The target is a Paenibacillus alkylhydroperoxidase family enzyme containing a CxxC motif.

Target sequence: MPIISFSTHGETPFQRLLGHQPSVMQHWNSLGDVLAGDSLLSARLKEEVRRTLAQRNGCMYCRAKGQPDPKPEEAAISMATGLAELFLQTGGNVDSAVFPVLREHFSDAQLSELCAWICFTIASQWFGAALRLEPEKDIPTP

Starting minibinder sequence: QPLDLSKLTKEEVKQIFDEAEEEVEEEVEELAEAAGDEEEAFYYRTSFNPRKLTAIVEKAKKKLAQ

Predicted starting complex, target first:
């Protein structure tokens, strides 16, 4: 049981926790859709980042949506998921020396998108974790 | 002082990346094999990427300090 009640707004359990304020839920979803899609970074890379973060941050709902590849073949995905993990480990105070290494694989525009995705994903997963959102299979259907 | 990889040759940068990968791969597998269960083993294996990134930074710093 999550710590707060589900609202009547939203198509997923996560959205229904946010949907106590429907406008917040709608804008959160819209931003998430923009950030998660294929853009300067592929949707596949961003999904691996999401899964990596979900393993570490205590959101059981988020973790249940899939496991990361522990050693991706693509160097860019390996670097992106590594950065995501360092965000969690440092609370966002990542050693700036990491960024010259990341520039071997990413432009400034890609790094901006990557950091935005990492921060958005952490915020979403901390929301689910703090409110004790359980895996979807364990939540009664309304 | 910012880490400046442009002061290294392309070959030196590649060597740092390769050495970090080999070193971290060994380290992670030893930890995963010593783990008490499959969940702990998976935790260590998924720590490969941040460990590699940190190792690259440290190796580059040492190389540039020489």
């Amino acid at each position: 049981m999550p710590i707060i009640s589900f609202s009547t707004h939203g198509e997923t359990p996560f959205q229904r926790l946010l949907g106590h304020q429907p406008s917040v839920m709608q804008h959160w979803n819209s931003l998430g859709d923009v950030l998660a899609g294929d853009s300067l970074l592929s949707a596949r890379l961003k999904e691996e980042v999401r899964r990596t973060l979900a393993q570490r941050n205590g959101c059981m709902y988020c973790r249940a949506k899939g496991q990361p590849d522990p050693k991706p073949e693509e160097a860019a995905i390996s670097m992106a998921t590594g950065l995501a993990e360092l965000f969690l480990q440092t609370g966002g105070n990542v050693d700036s020396a990491v960024f010259p290494v990341l520039r071997e694989h990413f432009s400034d525009a890609q790094l901006s998108e990557l950091c935005a995705w990492i921060c958005f994903t952490i915020a979403s997963q901390w929301f689910g974790a703090a409110l004790r959102l359980e895996p979807e299979k364990d939540i009664p259907t309304p | 002082q910012p880490l400046d990889l442009s002061k290294l040759t392309k070959e030196e940068v590649k060597q740092i990346f390769d050495e970090a990968e080999e070193e971290v791969e060994e380290e992670v597998e030893e930890l995963a094999e010593a783990a008490g269960d499959e969940e702990e083993a998976f935790y260590y294996r998924t720590s490969f990427n941040p460990r590699k990134l940190t190792a690259i930074v440290e190796k580059a710093k040492k190389k540039l300090a020489q």

All structures and binding outcomes here are computed predictions, not measurements.

Problem 1. Would F48H be worth keeping for binding?

Solution. No, predicted binding declines, and the starting design remains the baseline. F48, in the binder's second helix, lies against target K71, whereas histidine only grazes target S78. Binder Y43 and N49 also lose hydrogen bonds to target R56 and S78. The nonpolar ring probably suits lysine's hydrocarbon stem better.

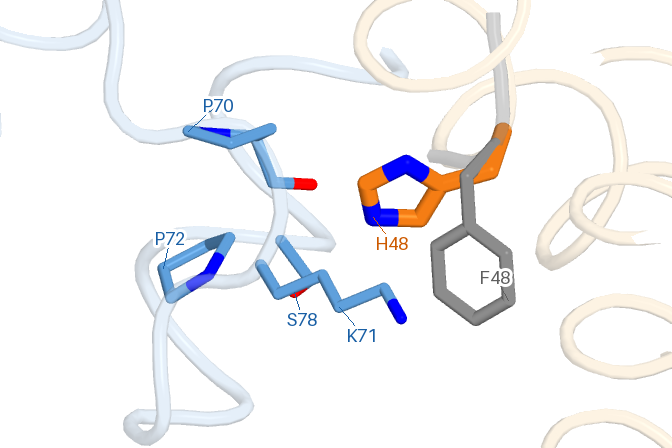
F48H, with the old side chain gray, the new one orange, and target P70, K71, P72 and S78 blue. In every panel, a dashed line is a polar contact in that particular model; the discussion ignores those that don't recur across predictions.

Problem 2. Does the F42Y candidate bind better or worse than the baseline?

Solution. Worse; modelled binding drops. F42, in the second helix, nestles against target loop residues Q67, P68 and P70. Tyrosine trades that fit for a hydrogen bond to the P68 backbone, and binder Y43 loses its backbone hydrogen bond to target R56. The new bond apparently cannot repay these losses.

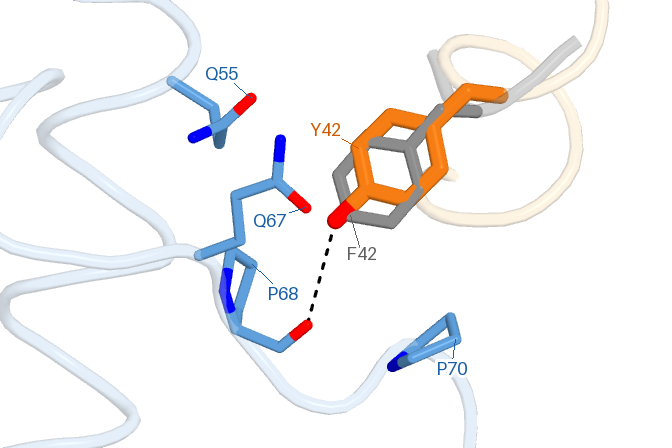
F42Y beside target Q55, Q67, P68 and P70.

Problem 3. Is F17N worth pursuing?

Solution. Not for binding, which is predicted to stay about the same. F17, in the first helix, touches target V101 and E104, while the smaller, polar asparagine finds no lasting partner. The ring's contacts seem dispensable, and the baseline stands.

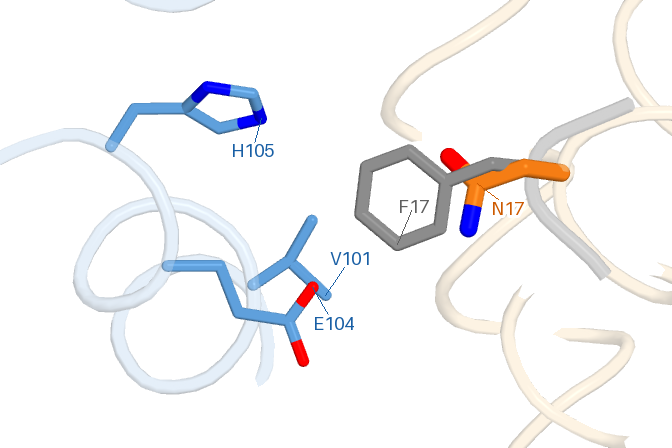
F17N with target V101, E104 and H105.

Problem 4. Does L5Y/K61D make this a better binder?

Solution. No, a far worse one in the prediction. Binder loop residue L5 rests against target V101 and E104, and second-helix K61 forms a salt bridge with target D95. The candidate cannot be placed reliably, so its contacts are unknown. Tyrosine may crowd the site, or aspartate may repel D95, but neither mutation can be singled out.

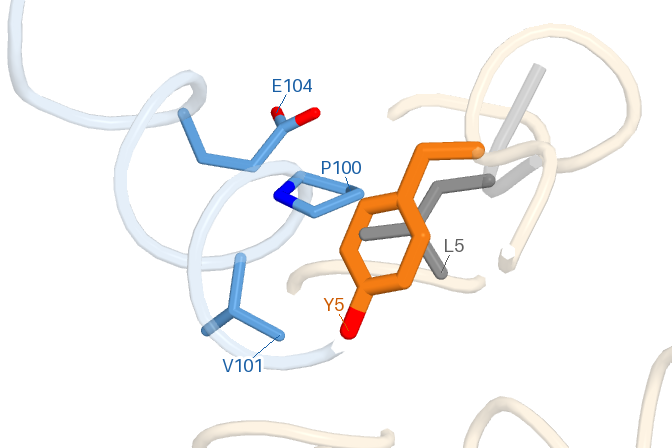
L5Y near target P100, V101 and E104.

Problem 5. Is V13M expected to enhance or reduce affinity?

Solution. It is expected to do neither, and V13 stays. This first-helix valine just brushes target E104, and methionine makes no consistent contact. Binder F17 also slips off target V101 and E104, again suggesting that this patch of the first helix contributes little.

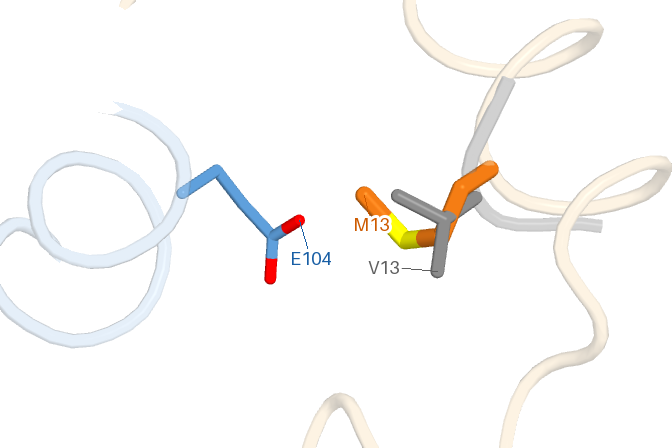
V13M with target E104.

Problem 6. Does K61R compromise recognition of the target?

Solution. No, predicted recognition is essentially unaffected. Arginine preserves lysine's positive charge and its salt bridge to target D95, which plausibly makes the two interchangeable. The baseline keeps lysine.

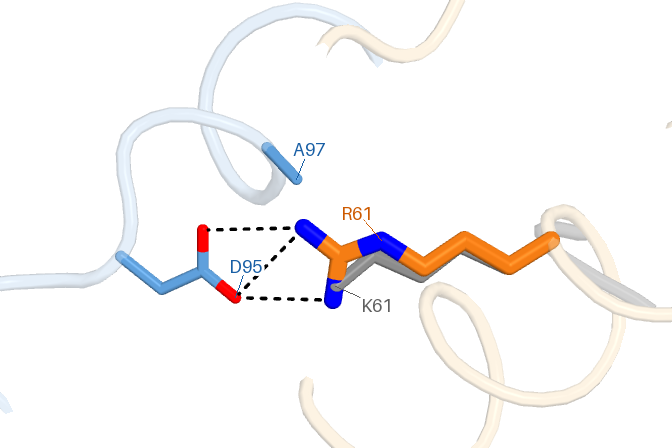
K61R beside target D95 and A97.

Problem 7. If N49P were adopted, would it be worth keeping?

Solution. Yes, predicted binding improves, and N49P joins the baseline. In the second helix, asparagine hydrogen-bonds to target S78 and T81; proline gives up those bonds but still leans on S78. The contacts alone do not explain the gain. Proline restricts the backbone, which might favor the bound shape in this particular sequence.

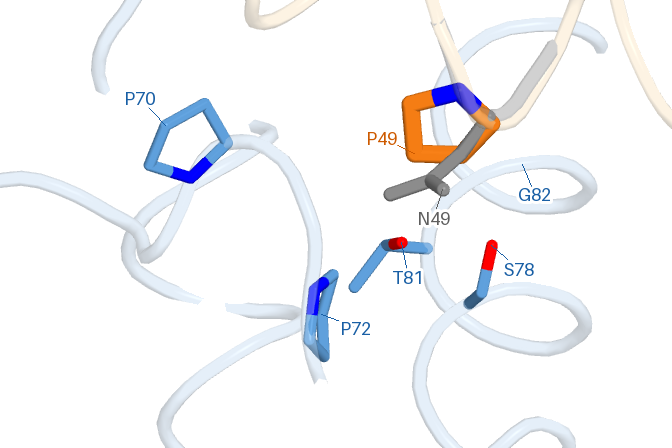
N49P with target P70, S78, T81 and G82.

Problem 8. Would Q1M/P49N bind better or worse than the new baseline?

Solution. Worse; computed binding drops, so P49 stays. Neither glutamine nor methionine engages the target from the binder's N-terminus. Asparagine recovers the hydrogen bonds to target S78 and T81. Because it undoes the preceding improvement, P49N is the likelier cause, though Q1M is not tested alone.

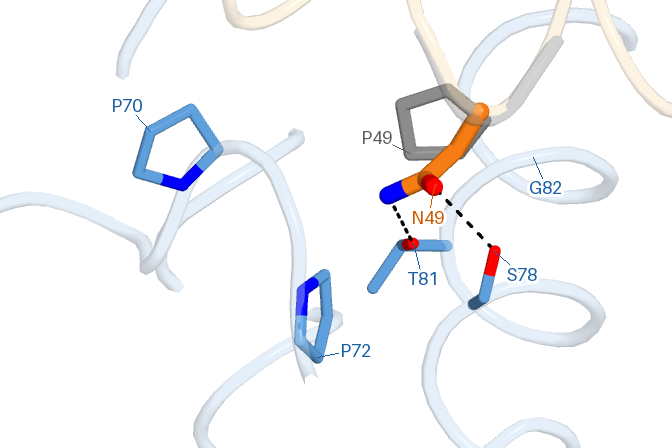
P49N near target P70, S78, T81 and G82.

Problem 9. Is the T54L candidate worth pursuing for binding?

Solution. Yes, it is predicted to bind better and is carried forward with N49P. Threonine in the second helix scarcely reaches target L86, whereas leucine settles against it. The longer, nonpolar side chain probably shields more of this hydrophobic helix surface from water.

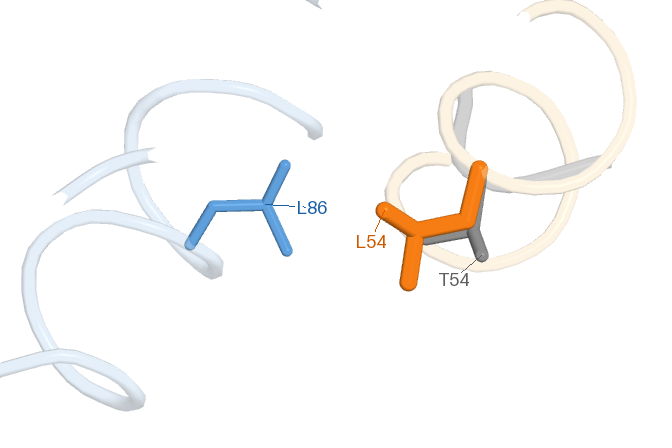
T54L beside target L86.

Problem 10. Does E30A/P50V make this a better binder?

Solution. Yes, in the prediction it does, and both mutations enter the baseline. First-helix position 30 has no lasting target contact before or after. At position 50, valine keeps proline's contacts with target E85 and L86 but loses G82, so contacts offer no clear explanation. Alanine may stabilize its helix, or valine may relax the backbone beside binder P49; the credit cannot be divided.

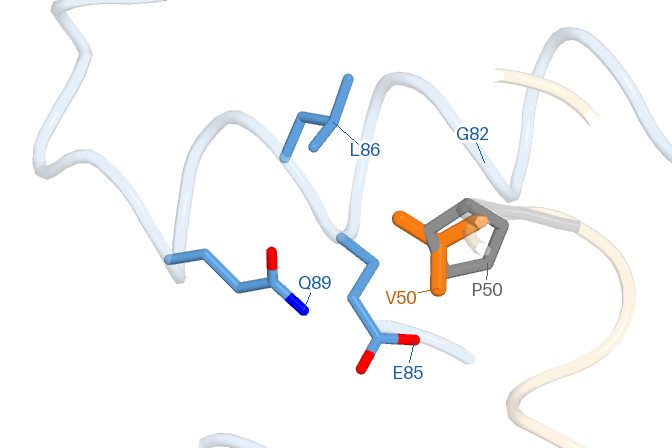
P50V with target G82, E85, L86 and Q89.

Problem 11. Is L53Q expected to be affinity-enhancing or affinity-reducing?

Solution. It is expected to be sharply reducing, so leucine stays. From the second helix, L53 sits among target G82, L86, V101 and L102. Glutamine retains G82 and hydrogen-bonds to the target M79 backbone, but leaves the hydrophobic cluster. Contacts from binder F42, K52 and K61 are lost too. A polar amide likely fits this greasy site poorly and unsettles the wider interface.

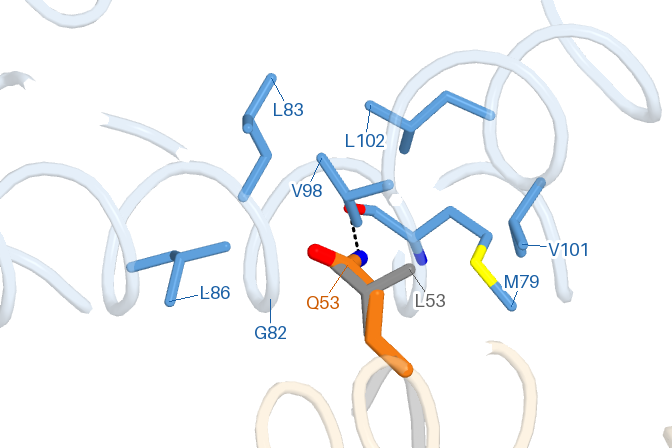
L53Q among target M79, G82, L86, V101 and L102.

Problem 12. Does F17Y/V50W compromise recognition of the target?

Solution. No, modelled recognition is about the same, and neither mutation is kept. Tyrosine leaves target V101 and E104 to hydrogen-bond with H105. Tryptophan extends valine's footprint to target G82 and Q89 and hydrogen-bonds to E85. Meanwhile, binder K52 and L53 lose touch with target M79 and G82, respectively, so gains and losses may cancel.

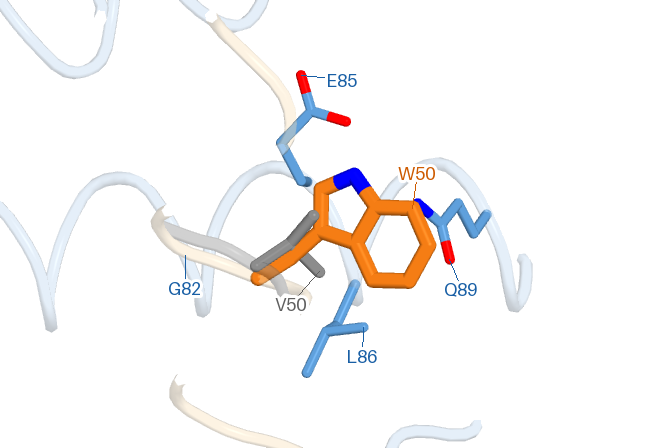
V50W beside target G82, E85, L86 and Q89.

Problem 13. Would I56V be worth keeping for binding?

Solution. Not especially; predicted binding barely changes. Either side chain reaches target V101 from the second helix, and binder V57 now touches it too. The smaller branched residue seems sufficient to cover this spot.

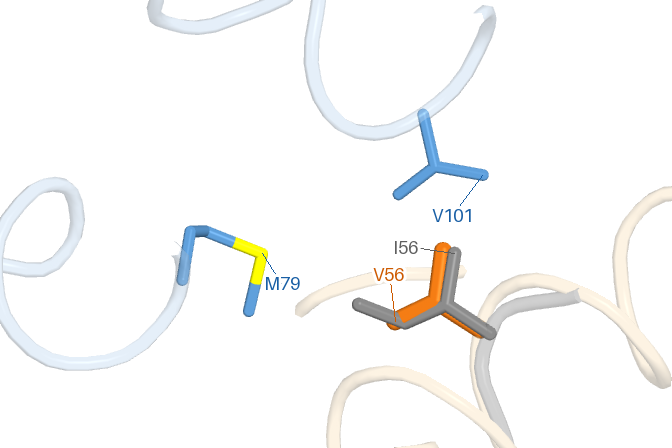
I56V with target M79 and V101.

Problem 14. Does F17M bind better or worse than the baseline?

Solution. Neither; computed binding is about the same, and F17 stays. Methionine holds the contact with target E104 but lets go of V101. As with asparagine, the result suggests that this position does not need an aromatic ring.

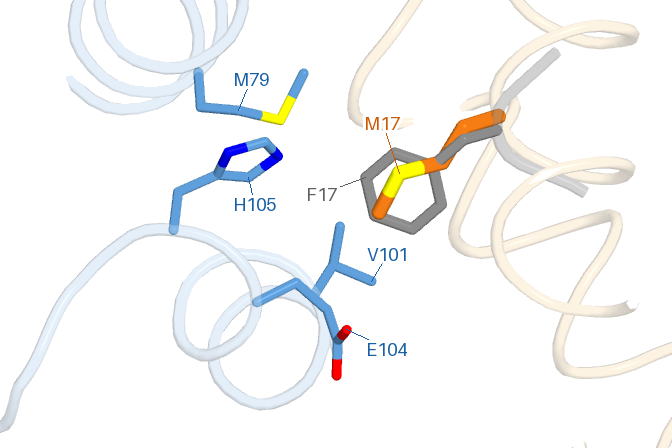
F17M near target M79, V101, E104 and H105.

Problem 15. Is P49N alone worth pursuing on the current baseline?

Solution. Not for binding, which is predicted to be essentially unchanged, so proline stays. Proline touches target S78 and T81; asparagine hydrogen-bonds to both and to the target P70 backbone, and also meets P72. Proline's earlier advantage thus seems to depend on context, perhaps because the neighboring binder residue is now V50.

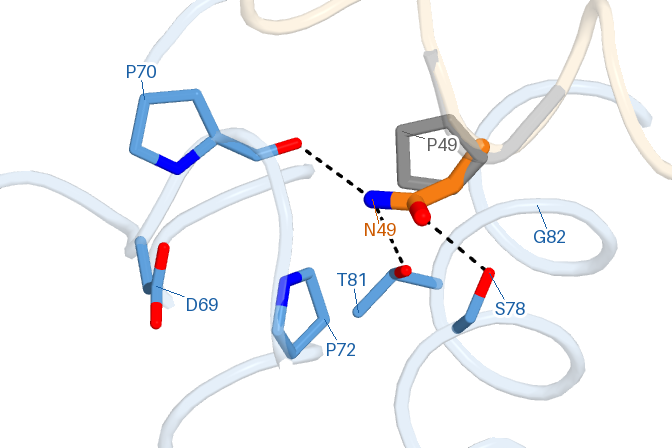
P49N with target P70, P72, S78 and T81.

Problem 16. Does E25Q make this a better binder?

Solution. No, it is predicted to be no different and is not kept. The first-helix glutamate's salt bridge with target K71 becomes a hydrogen bond from glutamine. A neutral partner may suffice, especially as binder E21 also pairs with that lysine in the baseline.

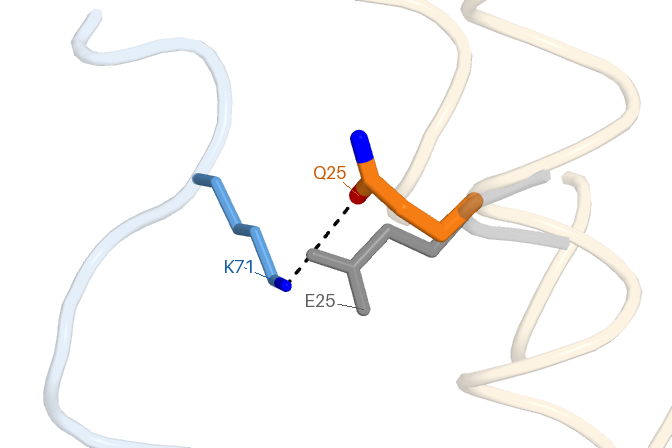
E25Q beside target K71.

Problem 17. Is L5D/I56M expected to enhance or reduce affinity?

Solution. It is expected to reduce it, and the baseline stands. Aspartate keeps leucine's contact with target P100, loses V101 and puts a negative charge near target E104. Methionine retains V101 and adds target M79, while binder K52 loses M79 and L53 loses V101. Charge repulsion is a plausible cause, but methionine displacing its neighbors could also contribute.

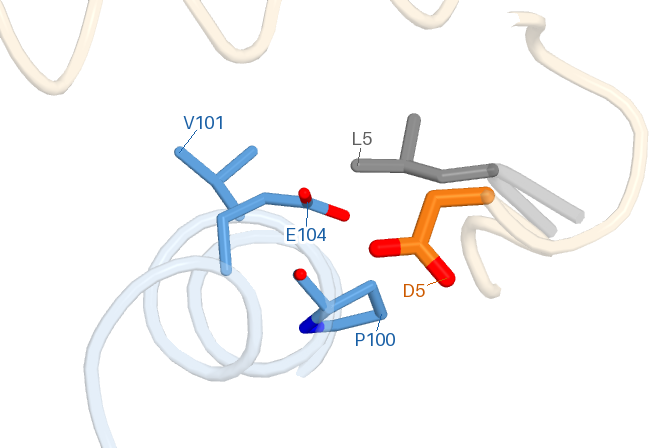
L5D with target P100, V101 and E104.

Problem 18. Does K61A compromise recognition of the target?

Solution. No, predicted recognition holds about level, and the baseline is unchanged. Alanine removes the salt bridge to target D95, while binder E21 and V57 gain packing against target K71 and V101. The bridge appears optional, so its loss alone probably does not explain the L5Y/K61D result.

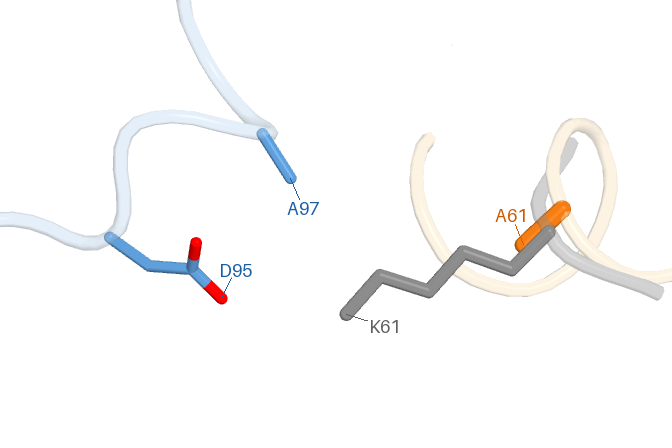
K61A near target D95 and A97.

Problem 19. If L3I were adopted, would it be worth keeping?

Solution. Not especially; modelled binding hardly moves. Leucine in the binder's N-terminal loop touches target A97 and P100, and isoleucine keeps only P100. The exact shape of this nonpolar side chain seems to matter little.

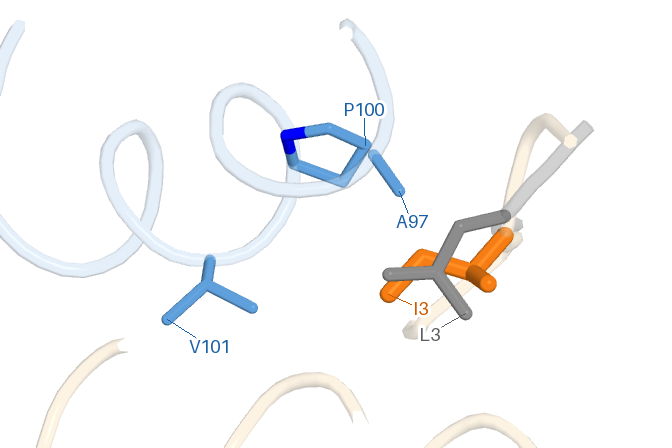
L3I beside target A97, P100 and V101.

The best design overall carries E30A/N49P/P50V/T54L. It is predicted to bind far better than the start, with a confidently modelled interface.

Final sequence: QPLDLSKLTKEEVKQIFDEAEEEVEEEVEALAEAAGDEEEAFYYRTSFPVRKLLAIVEKAKKKLAQ

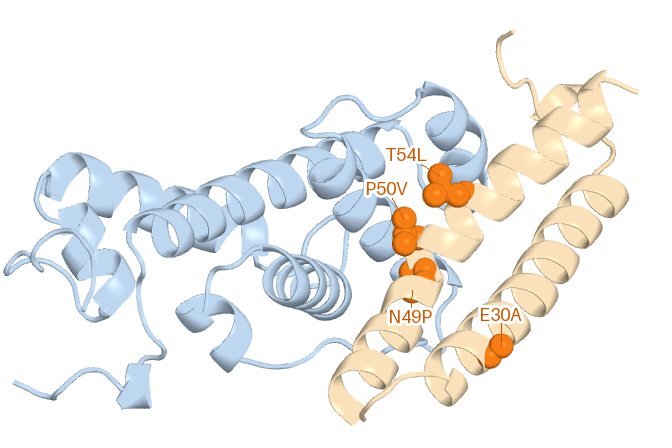
The final complex, with the target pale blue, the binder pale orange and the side chains that differ from the start as orange spheres.

The predictions favor a binder whose second helix lays nonpolar side chains across target L86, V98, V101 and L102. Leucine at binder position 53 appears central, and leucine at 54 improves the coverage of target L86. Position 56 accepts isoleucine or valine. Proline at 49 helps or is neutral depending on context, and valine at 50 is favored together with alanine at 30. Along the target loop from Q67 to K71, phenylalanine is preferred at binder positions 42 and 48.

The predictions argue against glutamine at binder position 53, tyrosine at 42 and histidine at 48: at these sites added polarity costs packing, even where a hydrogen bond forms. Leucine is the safer choice at 5, although tyrosine and aspartate appear there only alongside other mutations, and the same qualified caution applies to aspartate at 61. Binder positions 3, 13, 17 and 25 tolerate the replacements tried, and neither the E25 nor the K61 salt bridge is individually needed for predicted binding.